The target is beta-hydroxyacyl-ACP dehydratase from Actinomycetes.

Target sequence: MTAWAADTDAITRIIPHRYPVLLVDRVTRVDPGRTLTALKAVSANESCYRGVPAHGGPARFHYPRPLLIESWAQAAVLLAVWNTPNPDVTTGKVELAGAVDEVAFHRPVTPGDLLEHRVRVVRAVGDTTILAGGTHCDGAPVTEVGHFIVALRPLASVAPPLAPDHSSP

Starting minibinder: MKTLRVPRALRAVKAYDEDGEPTVVVMLAYSRNPDVSEEEIEKLFNELINGKDPEKTIEKMREKGISFEYVTSDGELVVFDAEE

Computed backbone of the complex, before any changes:
């Protein structure tokens, strides 16, 4: 069994995210429709560290929580759309921005950390998938996500992607 | 960094200014108070990004217990914690 179910090139053919917000490096395991494990390596050369000053202290190198949860969310989208990849990787299917429920952030992430995102399908109904899981580093939990909802829009019906969007009443 | 647990958060990728230029690349807005709805969080965060008086919006967020963190298009992290 190979160590990768998808390399970075394959990931860009499944989801539309690109630099500086392509935040998943490899898919190491997938059971389509059920679970996925993915990796994100955090380096000192992340765009979020662009302006960190020489004397700003170690906390300035904590990986931002918005990026940490987004990295996990991209792994979740990969699982949700695994069997229906968009053939146009530059304008493919996009997720809606939306709620994540029961979230925990346990510890800081810094350059040199290898994040392991773990995702499972809780429920899939029509074009909506509810996912859960979390992120681990060095065998310890970094995040937990109780529920995350992905709703797909086919490429032919949507000219530009929607982000951010929580349009429920 | 302390453990942060929240019952409800909103995530989004990108927000745009009035000229259509991206100003926020990735954001997380949340409340520790389970009685604050996702609709309230979204409304105030959209007001913060798109409105004309961010200081007033931040005071509303503080009163409601709504916090946010986001990364700008320039890579800067902006943090507001309503509990601080």
């Amino acid at each position: 069994m190979t160590a990768w179910a998808a390399d970075t090139d394959a990931i860009t053919r499944i989801i539309p995210h690109r630099y500086p917000v392509l935040l998943v490096d490899r898919v190491t395991r997938v059971d389509p429709g059920r679970t996925l494990t993915a990796l994100k390596a955090v380096s000192a050369n992340e765009s979020c560290y662009r302006g960190v000053p020489a004397h700003g202290g170690p906390a300035r190198f904590h990986y931002p929580r918005p990026l940490l949860i987004e990295s996990w969310a991209q792994a979740a989208v990969l699982l949700a759309v695994w069997n229906t990849p968009n053939p146009d990787v530059t304008t493919g299917k996009v997720e809606l921005a939306g709620a994540v429920d029961e979230v925990a952030f346990h510890r800081p992430v810094t350059p040199g950390d290898l994040l392991e995102h773990r995702v499972r399908v809780v429920r899939a109904v029509g074009d909506t998938t509810i996912l859960a899981g979390g992120t681990h580093c060095d065998g310890a939990p970094v995040t937990e996500v109780g529920h995350f909802i992905v709703a797909l829009r086919p490429l032919a019906s949507v000219a530009p992607p929607l982000a951010p969007d929580h349009s429920s009443p | 960094m302390k453990t942060l647990r929240v019952p409800r958060a909103l995530r989004a990728v990108k927000a745009y200014d009035e000229d259509g230029e991206p100003t926020v690349v990735v954001m997380l807005a949340y409340s520790r108070n389970p009685d604050v709805s996702e609709e309230e969080i979204e409304k105030l965060f959209n007001e913060l990004i798109n409105g004309k008086d961010p200081e007033k919006t931040i005071e509303k967020m503080r009163e409601k217990g709504i916090s946010f963190e986001y990364v700008t298009s320039d890579g800067e992290l902006v943090v507001f914690d309503a509990e601080e």

All structures here are computed rather than measured, so read every binding outcome as a prediction.

The first design, K2F+L10D, is predicted to be very harmful to binding. Binder L10, on strand 2, rests against target A99, whereas aspartate only grazes target G98 and A99. Position 2 stays marginal with either residue. The binder shifts, losing a backbone hydrogen bond to target E102 and a salt bridge to E144. A charge beside small nonpolar residues is a plausible cause, though K2F may contribute.

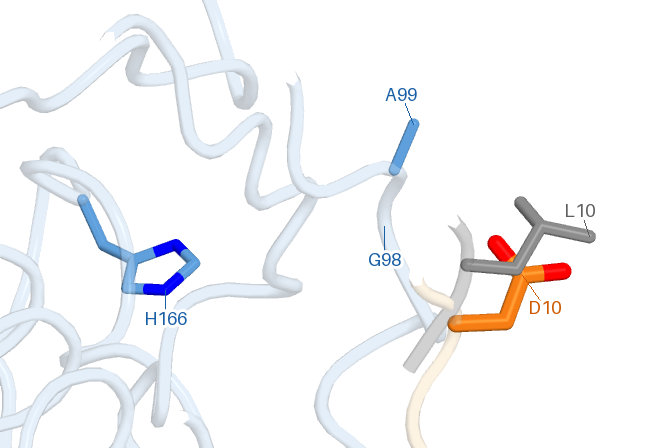
L10D beside target G98 and A99, with the old side chain in gray, the new one in orange and target residues in blue. These views use one predicted model apiece and draw its polar contacts as dashes; the text goes by what most predictions agree on, which may be fewer bonds.

K14S+E42S makes predicted binding little different. Neither original residue has a steady partner on the target, and afterward binder S14 merely brushes target V94. The pose shifts, but there seems to be little to lose at either site. The starting sequence remains the working design.

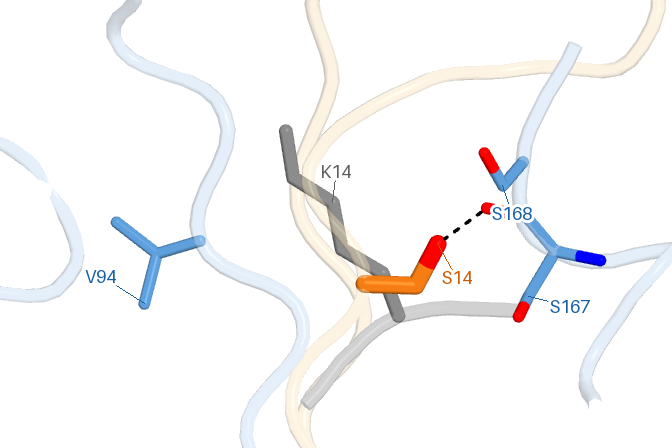
K14S with target V94, S167 and S168.

E38H+L77Y outperforms the working design in the predictions. On binder helix 1, histidine keeps the glutamate's contact with target A99 and adds hydrogen bonds to target D101 and the V100 backbone. It probably suits an acidic neighbor better than another acid does. On strand 5, tyrosine extends the leucine's contact with target P64 to P66, and aromatic rings generally sit well against prolines. Either mutation could supply the gain, and both are carried forward.

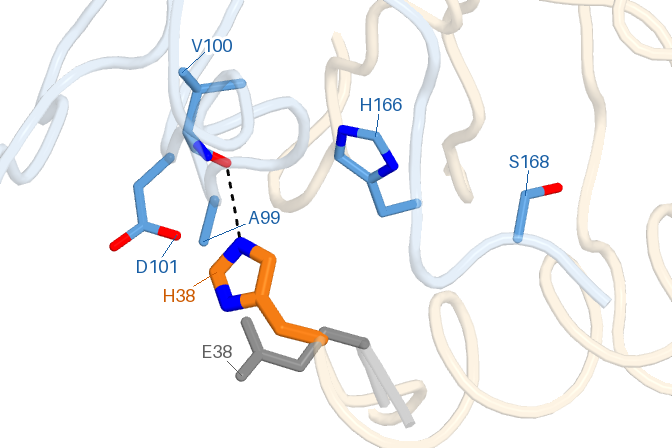
E38H with target A99, V100 and D101.

The predicted effect of R11Q+V26L on binding is strongly negative. Binder R11, on strand 2, forms a salt bridge with target E70 and lies against A73, G98 and F148. The shorter glutamine hydrogen bonds to E70 and keeps the backbone bond to G98, but gives up that packing. On strand 3, leucine at 26 retains target L67 and E70 while losing P66. Both mutations thin the interface around target E70, so the blame may be shared.

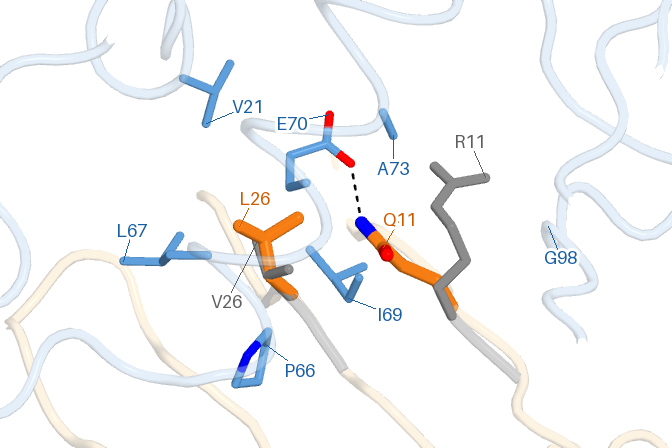
R11Q+V26L with target P66, L67, E70, A73 and G98.

Under G75L+Y77L, the modeled affinity falls sharply. Leucine at binder position 75 settles against target S47, which the glycine only skimmed, but returning 77 to leucine forfeits its contact with target P66. The pose moves, and contacts with target C48, E70 and G98 drop away elsewhere. The missing ring may matter, or strand 5 may need glycine's small size and flexibility.

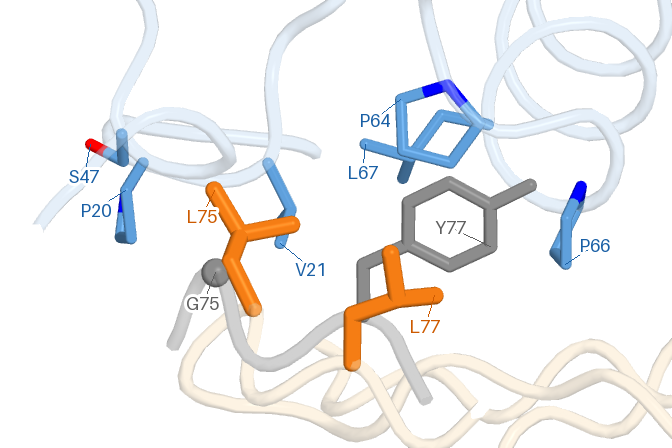
G75L+Y77L near target S47, P64 and P66, with the old binder laid onto the new pose.

For binding to the target, K2F+R11Y is predicted to be harmful. Binder Y11 fits among target I69, A73, L96 and F148, with a hydrogen bond to E70 replacing the salt bridge. Binder F2 picks up target P108 as binder M1 loses it. A rigid, neutral ring may suit position 11 less well despite its contacts, but K2F appears in the first design too and cannot be cleared.

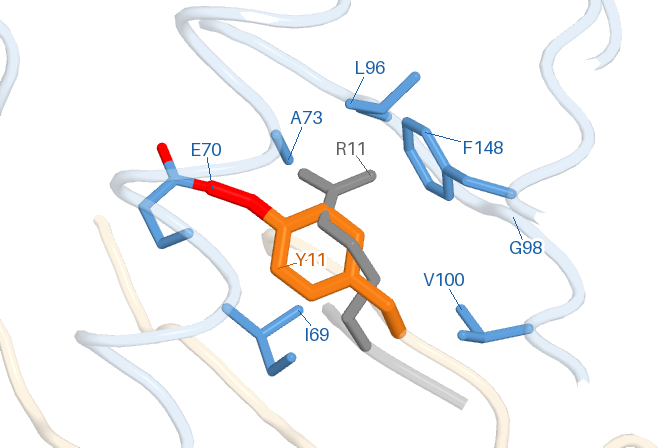
R11Y with target I69, E70, A73, L96 and F148.

V6I+A15Y makes predicted binding stronger. Binder A15, on strand 2, has no steady contact, while tyrosine reaches target V21, G92 and V94. On strand 1, isoleucine at 6 keeps the backbone hydrogen bond to target V103, adds one to E102 and leans against F105. The added packing presumably outweighs the loss of the salt bridge between binder R5 and target E144. Both mutations join the working design, their separate contributions unknown.

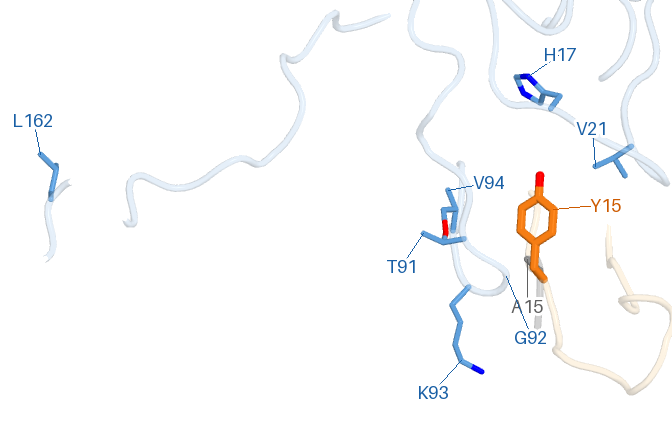
A15Y with target V21, G92 and V94.

V26L+Y77N is predicted to underperform this working design. Binder L26 again loses target P66. Asparagine at 77 holds on to target P64 but lacks the tyrosine's contact with P66 and its hydrogen bond to the R65 backbone. Both mutations withdraw from the same proline, which suggests that covering it is useful.

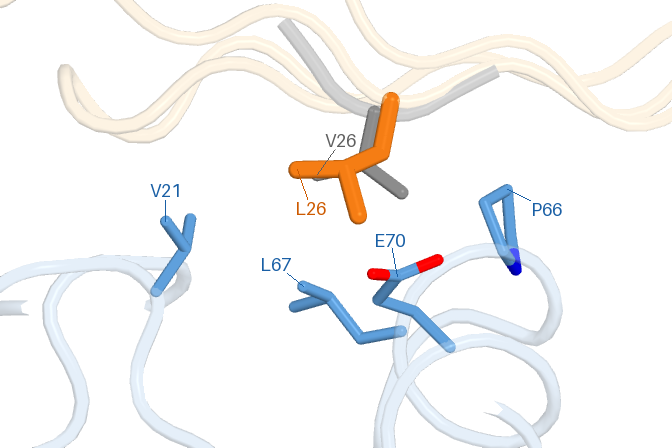
V26L with target P66, L67 and E70.

The computed effect of K14Y+Y16F on binding is neutral. Binder position 14 swaps glancing contacts with target V94 and E95 for a firmer one with P161, and position 16 goes from no steady contact to just reaching target L162. Meanwhile, other contacts with target A97, V94 and the R65 backbone are lost. Gains and losses may cancel, and neither mutation is kept.

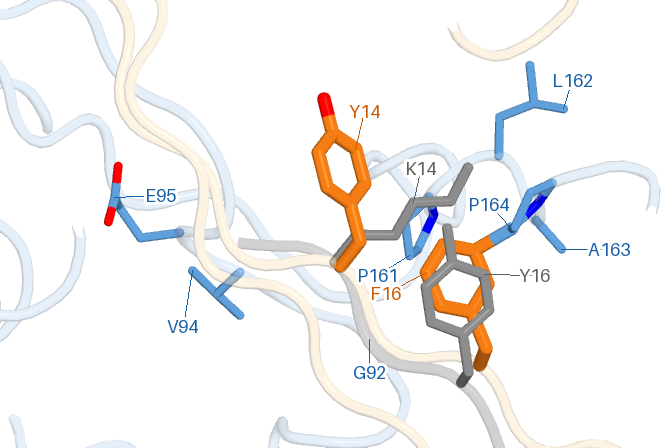
K14Y+Y16F with target V94, E95, P161 and L162.

Under Y15R+E69S, the expected affinity drops steeply. Arginine at binder position 15 keeps only a faint touch on target V94, leaving the patch that tyrosine covers. On strand 4, serine at 69 still meets target P66 but loses the glutamate's packing and salt bridge with target R65. Either loss could explain the drop: one puts a charge by a largely nonpolar surface, and the other removes a well-matched charge.

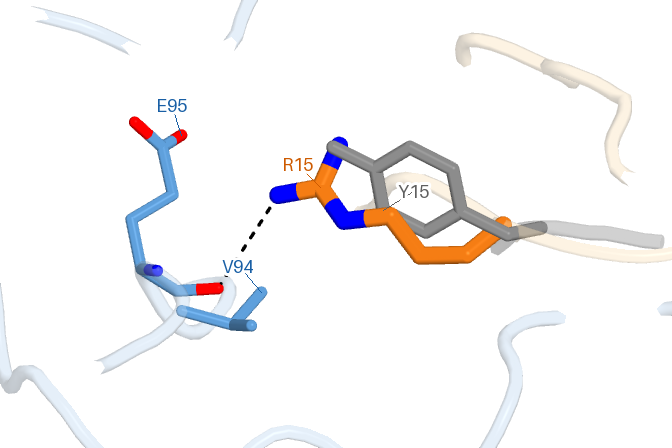
Y15R near target V94 and E95, with the old binder laid onto the new pose.

For binding to the target, R11L+K14Y is predicted to be inconsequential. Binder L11 contacts target I69 and E70 and keeps the backbone bond to G98, but gives up the salt bridge and the reach to A73, V100 and F148. Binder Y14 stays peripheral. A new salt bridge between binder R8 and target D101 may compensate, though the contacts do not fully explain this tolerance. The working design keeps R11, but its charge appears dispensable here.

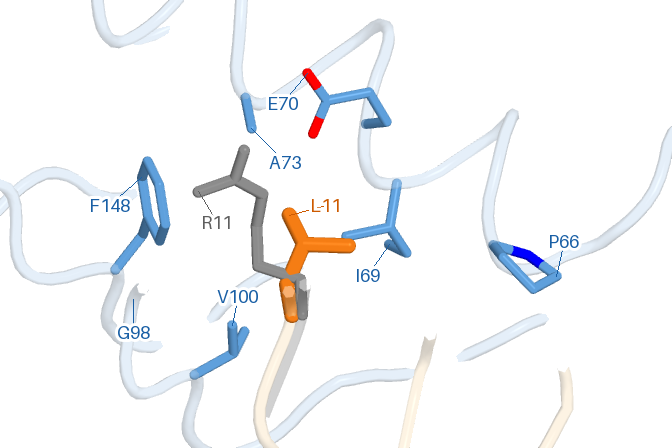
R11L with target I69, E70, G98 and F148.

L10Q+V71T leaves modeled binding about the same. Binder position 10 moves from target A97 and G98 to A99. On strand 4, threonine at 71 keeps target P64 and L67 but loses P66. Threonine has nearly the shape of valine, and glutamine is uncharged and longer than the aspartate tried earlier, which may be why both are tolerated. Neither is adopted.

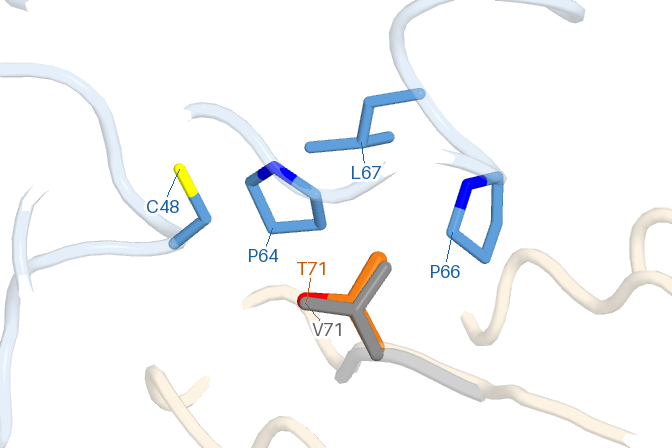
V71T with target P64, P66 and L67.

D17H+Y70A roughly matches the working design in predicted binding. Binder loop residue 17 loses a fleeting contact with target G92, and position 70 only skims target P66 as either tyrosine or alanine. Both sites seem peripheral, and the working design stays as it is.

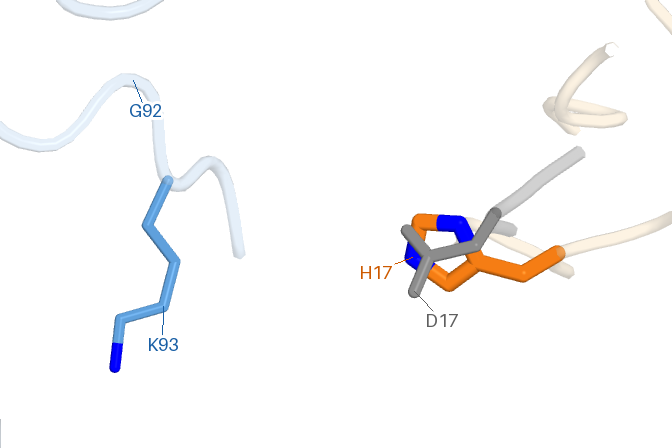
D17H with target G92 and K93.

The effect of R8D+D74Y on binding is predicted to be neutral. Binder position 8 stays loosely beside target V100 and D101 despite the charge reversal. Binder D74 has a salt bridge with target R50, whereas tyrosine only brushes S47 and R50. That loop salt bridge may be worth little, as is common for exposed charge pairs. Neither mutation is carried forward.

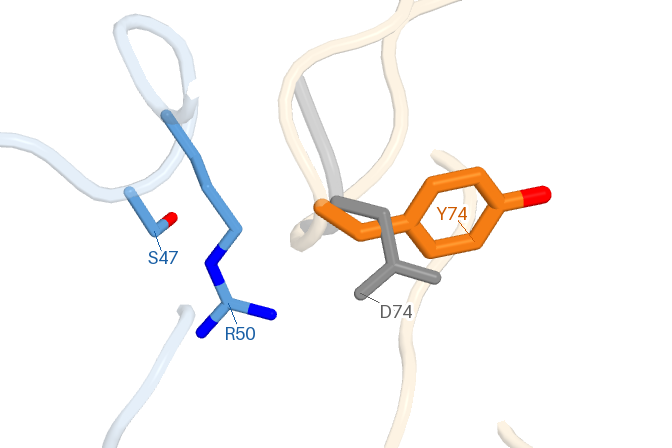
D74Y with target S47 and R50.

Under K2N+Y15L, the predicted affinity moves downward. Binder position 2 keeps the same slight contacts with target F105 and H106. Leucine at 15 loses target V21 and G92 and hardly reaches V94, making it the likelier cause. Hydrophobicity alone seems insufficient without the tyrosine's reach.

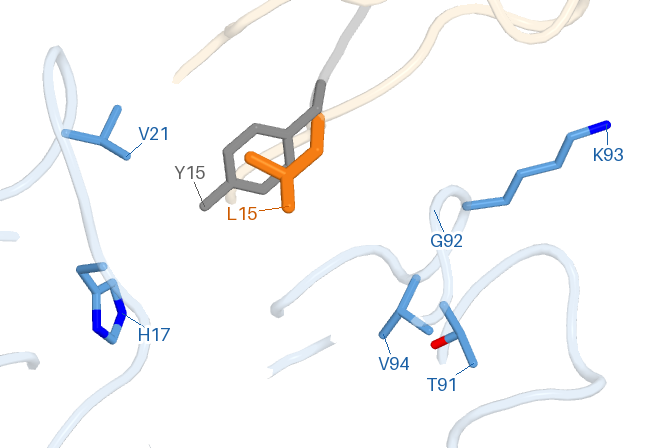
Y15L with target V21, G92 and V94.

The best design overall is the starting sequence with V6I+A15Y+E38H+L77Y. It is predicted to bind far better than the start, and its interface is modeled with confidence.

Final sequence: MKTLRIPRALRAVKYYDEDGEPTVVVMLAYSRNPDVSHEEIEKLFNELINGKDPEKTIEKMREKGISFEYVTSDGEYVVFDAEE

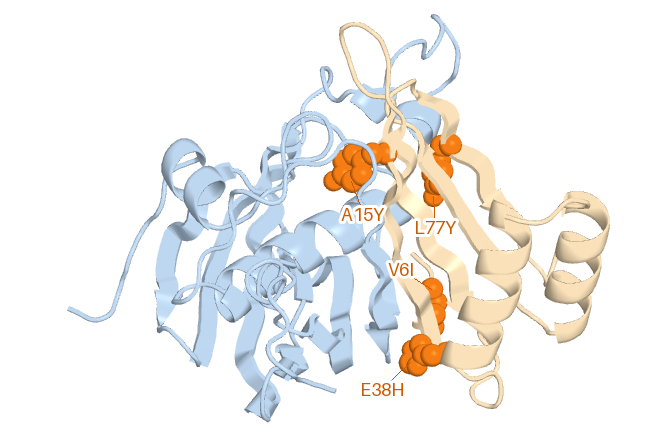
The final complex, with the target in pale blue, the binder in pale orange and the side chains that differ from the start as orange spheres.

The predictions favor a binder whose strands 1 and 2 pair with the target backbone along L96 to F105, with side chains extending onto the nearby nonpolar patches. On the binder, that means isoleucine at 6 against target F105, tyrosine at 15 reaching target V21 and G92, and tyrosine at 77 over target P64 and P66. Histidine at 38 suits the site beside target D101. These mutations arrive in pairs, so their individual roles are inferred.

The predictions also favor keeping binder V26 against target P66, binder E69 opposite target R65, and glycine at 75. Binder position 11 accepts arginine, or leucine in the company of K14Y, so aliphatic packing near target I69 and E70 may matter more than charge. Binder positions 8, 14, 16, 17, 42, 70 and 74 tolerate the changes tried. The choices to avoid, each seen only alongside another mutation, are phenylalanine at 2, aspartate at 10, glutamine or tyrosine at 11, arginine or leucine at 15, leucine at 26 or 75, serine at 69, and leucine or asparagine at 77.